The target was a DUF1868 domain-containing protein from Rhodobacterales.

Target sequence: MTTFRPDPLDHLTGRVHPGLPFPPGISAPGNGGKFTPEGQLLIWPGNTMICHIDPESDAHAALVDIQAGLKAGPHAASFTFLPAESLHMTVFQGISGPFANRFDWPEGVDKGATRNEVTRALKDRLDGIALPQVRRIRALEVFAGHSMTVDGIGPDEQGLRDTRETLREVTGIEPAGYETYTFHITLAYILHWLEERAAREVVALSEALFAEHGPRLQDIRLGRIELCNFEHMHHFEPLRHL

Starting minibinder sequence: MEEIKKLAHIIFINVFNDPMDDSKGYILNKAEELYKLMKAEGFSLEEMKEIVKEILKDKPEDYVNNFLKYLKKVD

Predicted structure:
């Protein structure tokens, strides 16, 4: 298992995504994006297995303070920031987006099924599942102005990886990037590629905010994993705690 | 062959730099484009995988294997 992120300058400038005119998840309406380049929220239906960050926790307050620092800093208009109440760590993705049946689809579920029908199938498969109830994570960095890289503390990193294996087997969803997945808490989405100088300023701000607030994020307590439906990136509706 | 190599490198770079699994729609579309080009040349899926492995022989194997999973998904 690796905790890997690309060079943040190469990430923000789009150098690591040659041929991609906008950052991942950004498109005009109807073209399958999560947001427009202007930051308008788009319909992006799916289901997922996540842990919301407890809004009453000191960790949540620290994440909100980092978001505030990013919003107050240079080039904030190049990002769209997620609502504080939506902040979460994904443990294992379900189906996501208008083209989900082309990839990452649960084995044995009809490709013509609706999102809600897939969710019902996942609920049935997940019934009675036994998962570890306490998972402790820590922040490693504010990455590229939009993401908090995290990993599990001590044995909990392997515990999270074992949990992902159980979820993969039980759901029958086989992600292509399964082995190399990096745990994270998304703070914002990048709306367009940045020029080199702007990217350097965002990276410097990210480093400064992590230096200031990172000590508050060294013991984040995750609750039970939630099977959620969502219609867009601003709200994840818990349907069952696993 | 030059178009095949170009697409293979574009797909690989996107696979390598997507540890959060956020670009899979774009990657899948490019993999489908590559598959169609190689299918038009008469290659089987197994031949396509071997050609991709050769083009990307200097790249980390785990990420090449991730790439190959995208070819399987569009087959």
């Amino acid at each position: 298992m690796t905790t890997f992120r690309p060079d943040p300058l190469d990430h923000l400038t789009g150098r690591v995504h040659p041929g991609l005119p906008f950052p991942p998840g950004i498109s005009a309406p109807g073209n399958g994006g999560k947001f427009t380049p202007e930051g308008q929220l788009l319909i992006w239906p799916g289901n997922t297995m996540i842990c919301h960050i407890d809004p009453e926790s000191d960790a949540h307050a620290a994440l909100v303070d980092i978001q505030a620092g990013l919003k107050a800093g240079p080039h904030a208009a190049s990002f769209t920031f997620l609502p504080a109440e939506s902040l979460h760590m994904t443990v294992f993705q379900g189906i996501s987006g208008p083209f989900a049946n082309r990839f990452d689809w649960p084995e044995g579920v009809d490709k013509g099924a609706t999102r809600n029908e897939v969710t019902r199938a996942l609920k049935d498969r997940l019934d009675g599942i036994a998962l570890p109830q306490v998972r402790r994570i820590r922040a490693l960095e504010v990455f590229a102005g939009h993401s908090m890289t995290v990993d599990g503390i001590g044995p909990d990193e392997q515990g999270l990886r074992d949990t992902r294996e159980t979820l993969r087997e039980v759901t029958g969803i086989e992600p292509a990037g399964y082995e190399t997945y990096t745990f994270h808490i998304t703070l914002a989405y990048i709306l367009h590629w940045l020029e080199e100088r702007a990217a350097r300023e965002v990276v410097a701000l990210s480093e400064a905010l992590f230096a200031e607030h990172g000590p508050r994020l060294q013991d984040i307590r995750l609750g039970r994993i939630e099977l959620c439906n969502f219609e867009h990136m601003h709200h994840f509706e818990p349907l069952r705690h696993l | 062959m030059e178009e095949i190599k170009k697409l293979a490198h574009i797909i690989f770079i996107n696979v390598f730099n997507d540890p959060m699994d956020d670009s899979k729609g774009y990657i899948l579309n490019k993999a489908e484009e590559l598959y169609k080009l190689m299918k038009a040349e008469g290659f089987s899926l197994e031949e396509m995988k071997e050609i991709v492995k050769e083009i990307l022989k200097d790249k980390p194997e785990d990420y090449v294997n991730n790439f190959l999973k995208y070819l399987k998904k569009v087959d």

All structures and effects described here came from computational prediction, and none was measured.

## Design 1: K24E

K24E, in binder helix 2, had a negative predicted effect relative to the start. The lysine had hydrogen-bonded to target Q93 and formed a salt bridge with target D104. The variant could not be placed reliably, but glutamate would plausibly repel that aspartate.

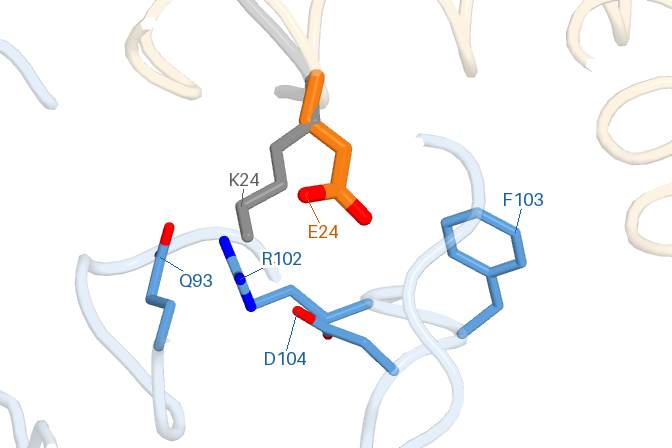
K24E with target Q93, R102, F103 and D104, showing the old side chain in gray, the new in orange and the target residues in blue. The close-ups each come from a single predicted structure, whose polar contacts are dashed; the text goes by what most predictions agree on, which may be fewer bonds.

## Design 2: D21L

For D21L, in the loop after binder helix 1, the predicted effect was negative. The aspartate had rested against target Y181, near the like charge of target D104. Removing that charge looked reasonable, and the variant's uncertain placement left the result unexplained.

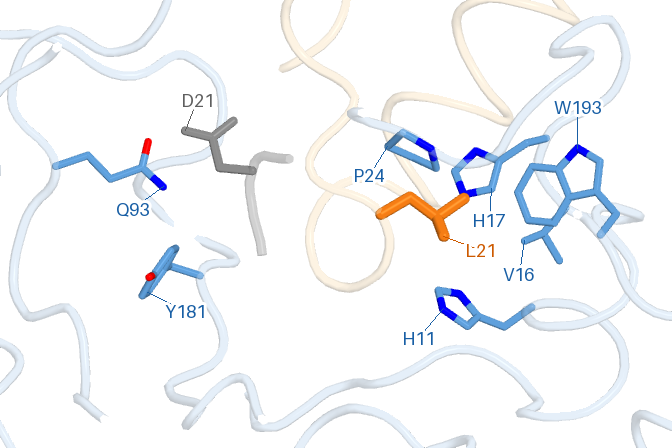
D21L overlaid on the earlier design's pose, with target residues including Q93 and Y181.

## Design 3: F16S

The helix 1 mutation F16S gave a negative predicted effect, so the start remained the incumbent. Phenylalanine had lain against target F4. Small, polar serine probably could not replace that aromatic contact, though no dependable pose emerged.

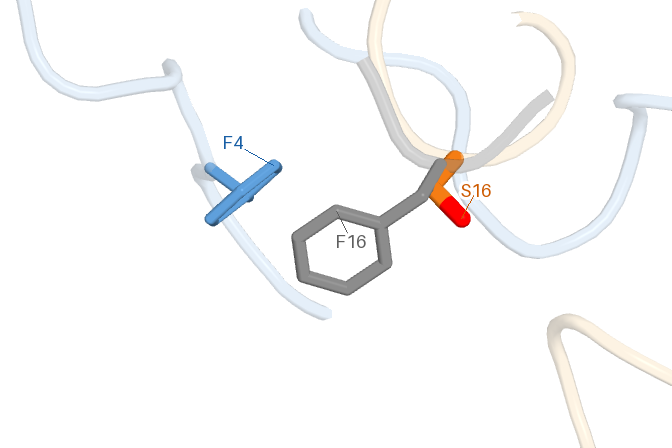
F16S overlaid on the earlier design's pose, beside target F4.

## Design 4: L28Y

L28Y, in helix 2, had a positive predicted effect and became the incumbent. Leucine had touched target R102 and F103; tyrosine kept F103 and hydrogen-bonded to target D104. A ring tipped with a hydroxyl seemed to suit this aromatic and acidic patch. Binder K73 and V74 also gained contacts with F103, and binder D21 no longer sat near D104.

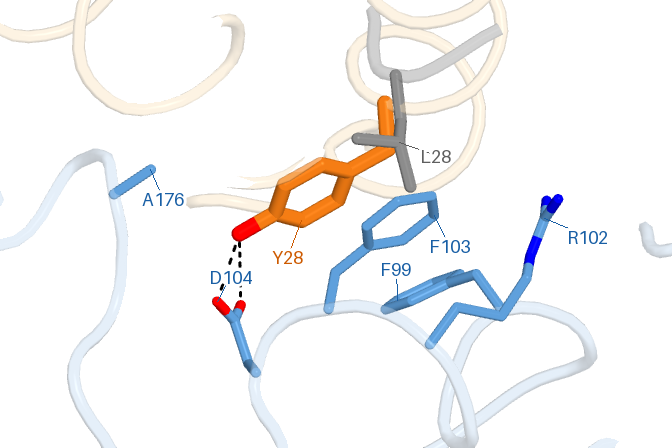
L28Y with target F99, R102, F103, D104 and A176.

## Design 5: K69Y+V74F

The predicted effect of K69Y+V74F, both in helix 4, was strongly negative. K69 had touched target A176 and formed a salt bridge with target E179, while V74 met target F103. Lost charge pairing or crowding could have been responsible, but the variant had no trustworthy pose to inspect.

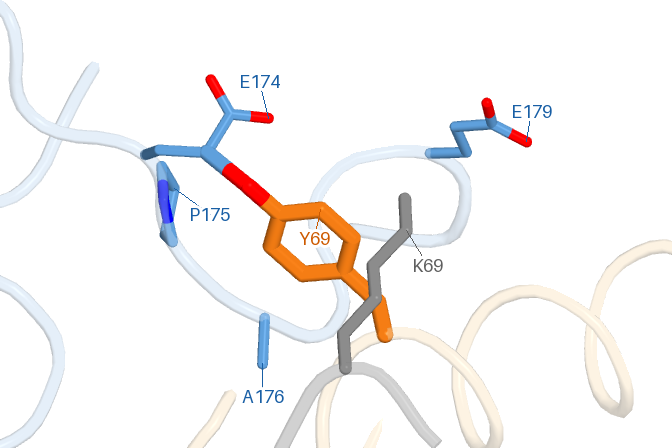
K69Y with target E174, P175, A176 and E179.

## Design 6: P19S+Y28E

P19S+Y28E, in the binder's loop and helix 2, produced a large negative predicted effect. Serine kept the backbone hydrogen bond to target T182 and added another bond to it, but lost proline's contact with target F4. Glutamate stayed against target F103 and hydrogen-bonded to target N101 instead of D104. Either mutation could have been costly.

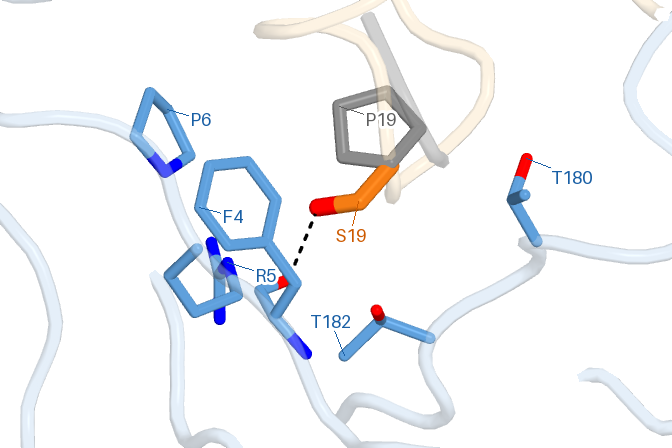
P19S with target F4, R5, P6, T180 and T182.

## Design 7: N14A+Y28E

With N14A+Y28E, the predicted effect was again strongly negative. Alanine in helix 1 gave up a hydrogen bond to target H17, and glutamate put a negative charge beside target D104, tyrosine's former partner. Its presence in both pairs cast suspicion on Y28E without isolating it.

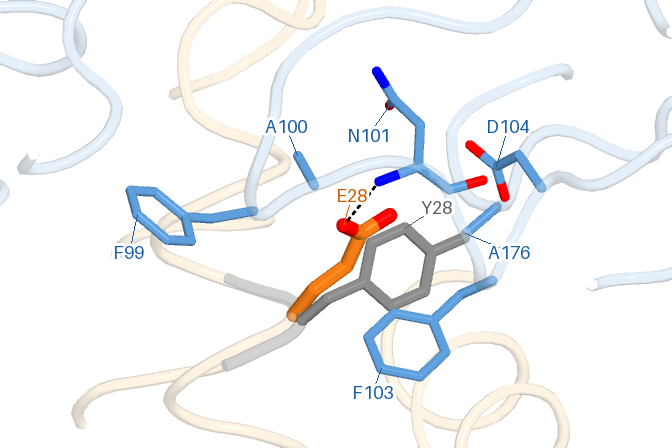
Y28E with target residues including N101, F103 and D104.

## Design 8: D62V

D62V, in helix 4, brought a positive predicted effect and was carried forward. Both side chains leaned on target T180, so the contacts did not explain the gain. Valine may have suited the threonine's methyl group, or relieved repulsion from nearby target E179.

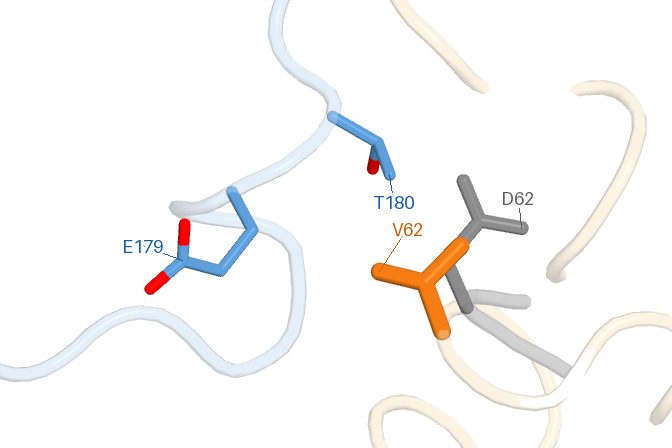
D62V with target E179 and T180.

## Design 9: D22M

The loop mutation D22M was neutral in predicted effect, and the incumbent stayed. Aspartate had only grazed target P24 and K34, whereas methionine reached target H146. Binder N17 traded target V16 for hydrogen bonds to target D7 and D10, with no evident net benefit.

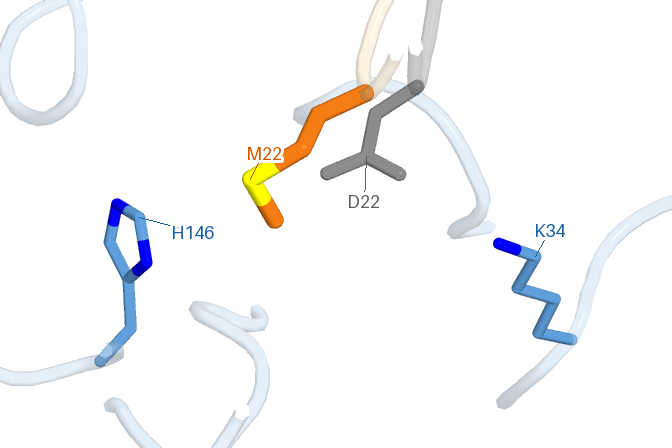
D22M with target K34 and H146.

## Design 10: Y70I

A negative predicted effect followed from Y70I in helix 4. Isoleucine still touched target A176, though perhaps less fully than the broad ring had. Elsewhere, binder Y28 lost its packing against target D104, while binder P19 gained packing against target T182.

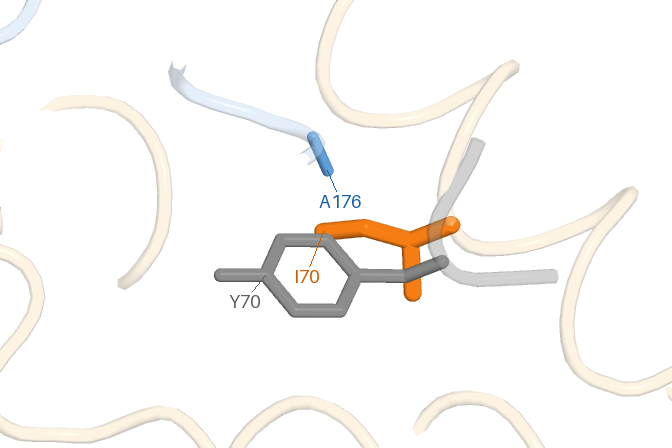
Y70I beside target A176.

## Design 11: Y63H

Y63H, in helix 4, had a positive predicted effect and joined the incumbent. Histidine kept tyrosine's contact with target T180 and also reached target F4. Binder V62 now met F4 too, while binder F16 left it. The smaller ring may have let helix 4 settle against this exposed aromatic.

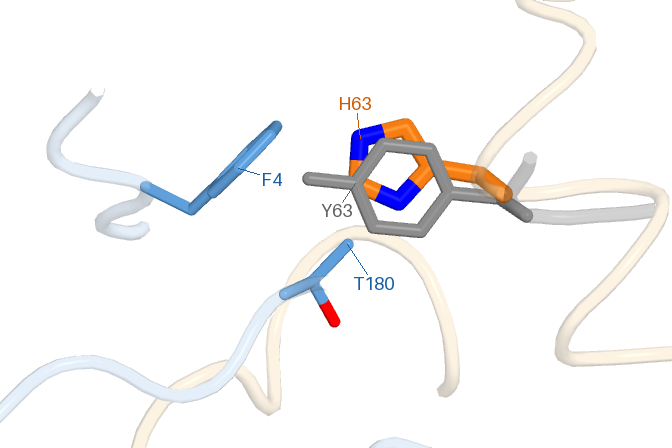
Y63H with target F4 and T180.

## Design 12: V62L+Y70A

For the helix 4 pair V62L+Y70A, the predicted effect was strongly negative. Leucine kept target T180 but exchanged target F4 for E179, a poorer partner for a hydrophobic side chain. Alanine scarcely reached target A176, where tyrosine had rested. Both losses of nonpolar contact may have contributed.

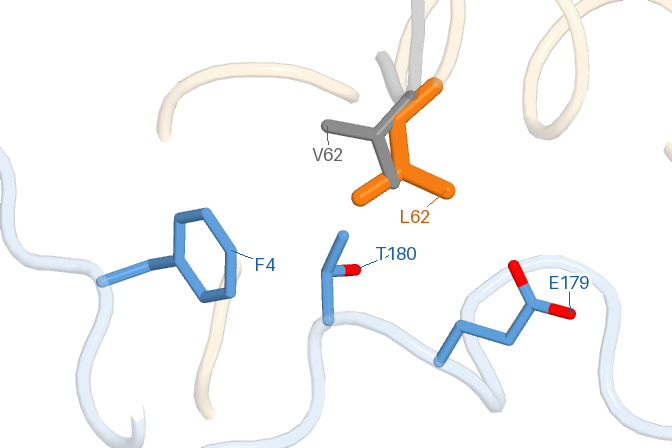
V62L with target F4, E179 and T180.

## Design 13: N17H+K24I

N17H+K24I, in helices 1 and 2, had a large negative predicted effect. Histidine preserved asparagine's contacts with target P6 and V16. Isoleucine lost the hydrogen bond to target Q93 and the salt bridge to target D104. Given K24E, losing lysine seemed the likelier cause, although N17H was not tested alone.

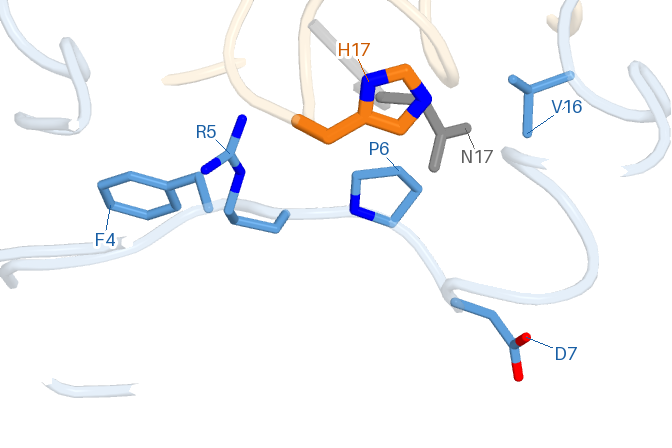
N17H with target F4, R5, P6, D7 and V16.

## Design 14: N14A+P19S

The predicted effect of N14A+P19S was neutral, leaving the incumbent in place. Alanine lost hydrogen bonds to target V16 and H17, while binder S23 gained one to H17. Serine at position 19 lost proline's contacts with target R5 and P6, but kept target F4 and T182 and hydrogen-bonded to the F4 backbone.

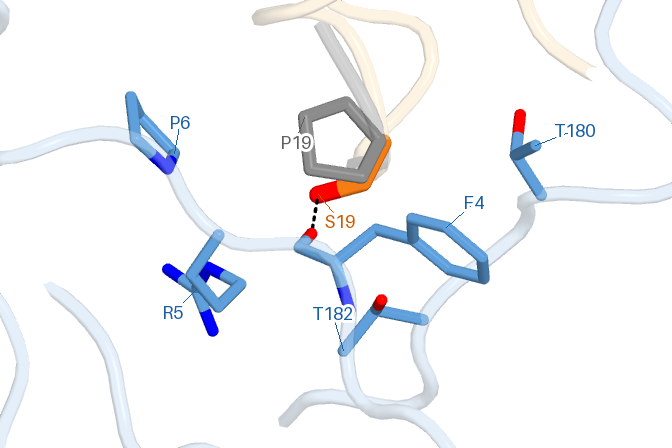
P19S with target F4, R5, P6, T180 and T182.

## Design 15: P19S

Alone, P19S had a negative predicted effect. Serine again exchanged contact with target R5 and P6 for a hydrogen bond to the target F4 backbone, suggesting that proline's packing or rigidity was worth more. Binder S23 gained no bond to target H17 here, and comparison with design 14 implied that N14A had offset the cost.

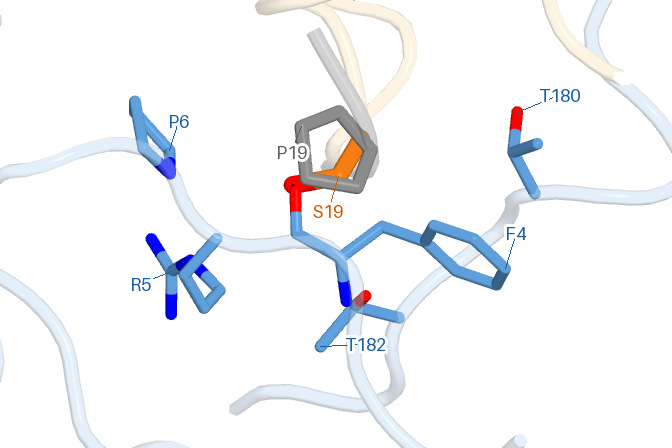
P19S among target F4, R5, P6, T180 and T182.

## Design 16: Y28I+K69I

Y28I+K69I, in helices 2 and 4, gave a strongly negative predicted effect. The isoleucines retained contact with target F103 and A176, respectively, but tyrosine's hydrogen bond to target D104 disappeared. So did lysine's charge near an acidic target loop, and the two losses could not be separated.

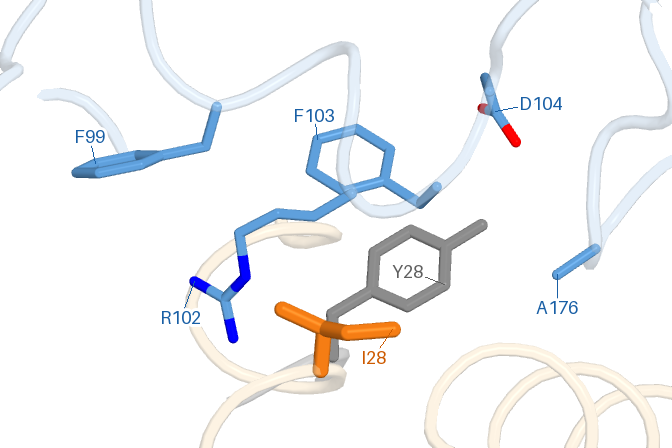
Y28I with target F99, R102, F103, D104 and A176.

## Design 17: N14A+F16R

The helix 1 pair N14A+F16R had a positive predicted effect and became the incumbent. Alanine surrendered hydrogen bonds to target V16 and H17, while binder S23 and Y26 engaged H17, perhaps using the freed space. Neither residue at position 16 made lasting target contact; unlike in design 3, helix 4 already covered target F4. Neither mutation could be credited alone.

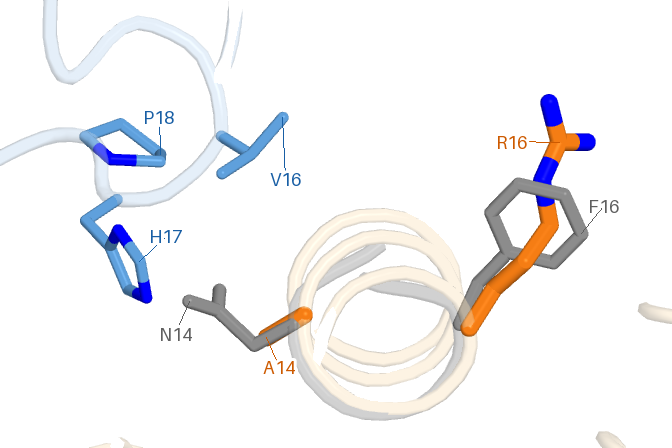
N14A+F16R with target V16, H17 and P18.

## The final design

Design 17 ranked best overall. It carried N14A+F16R+L28Y+D62V+Y63H, with a large positive predicted effect over the start and a confidently modelled interface.

Final sequence: MEEIKKLAHIIFIAVRNDPMDDSKGYIYNKAEELYKLMKAEGFSLEEMKEIVKEILKDKPEVHVNNFLKYLKKVD

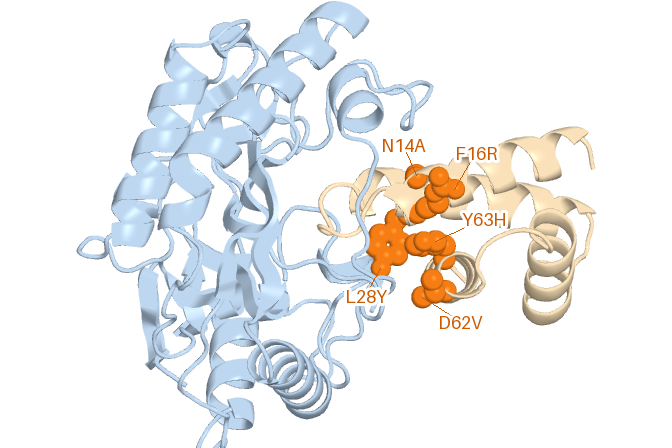
The final complex, with the target pale blue, the binder pale orange and the side chains that differ from the start as orange spheres.

## What the predictions favored

Around target Q93, F103 and D104, the predictions favored hydrogen-bond donors: a positively charged lysine at binder position 24 and an aromatic tyrosine at 28. Every design with glutamate or isoleucine at either position fared worse, though most carried a second mutation.

At target F4 and T180, they favored compact, nonpolar valine at binder position 62 and histidine over tyrosine at 63. Binder P19 was preferred to serine against target F4 and P6, and binder Y70 to smaller aliphatic residues against target A176. Alanine at binder position 14 appeared useful when binder S23 took over target H17.

Keeping binder D21, K69 and V74 looked safer than replacing them, on less direct evidence. Other final contacts were never probed by mutation, including binder M20 with target F143 and H184, binder E32 with target R102, and binder N66 with target T180. Overall, the predictions argued against adding acidic side chains near target D104, or swapping its polar partners for purely hydrophobic ones.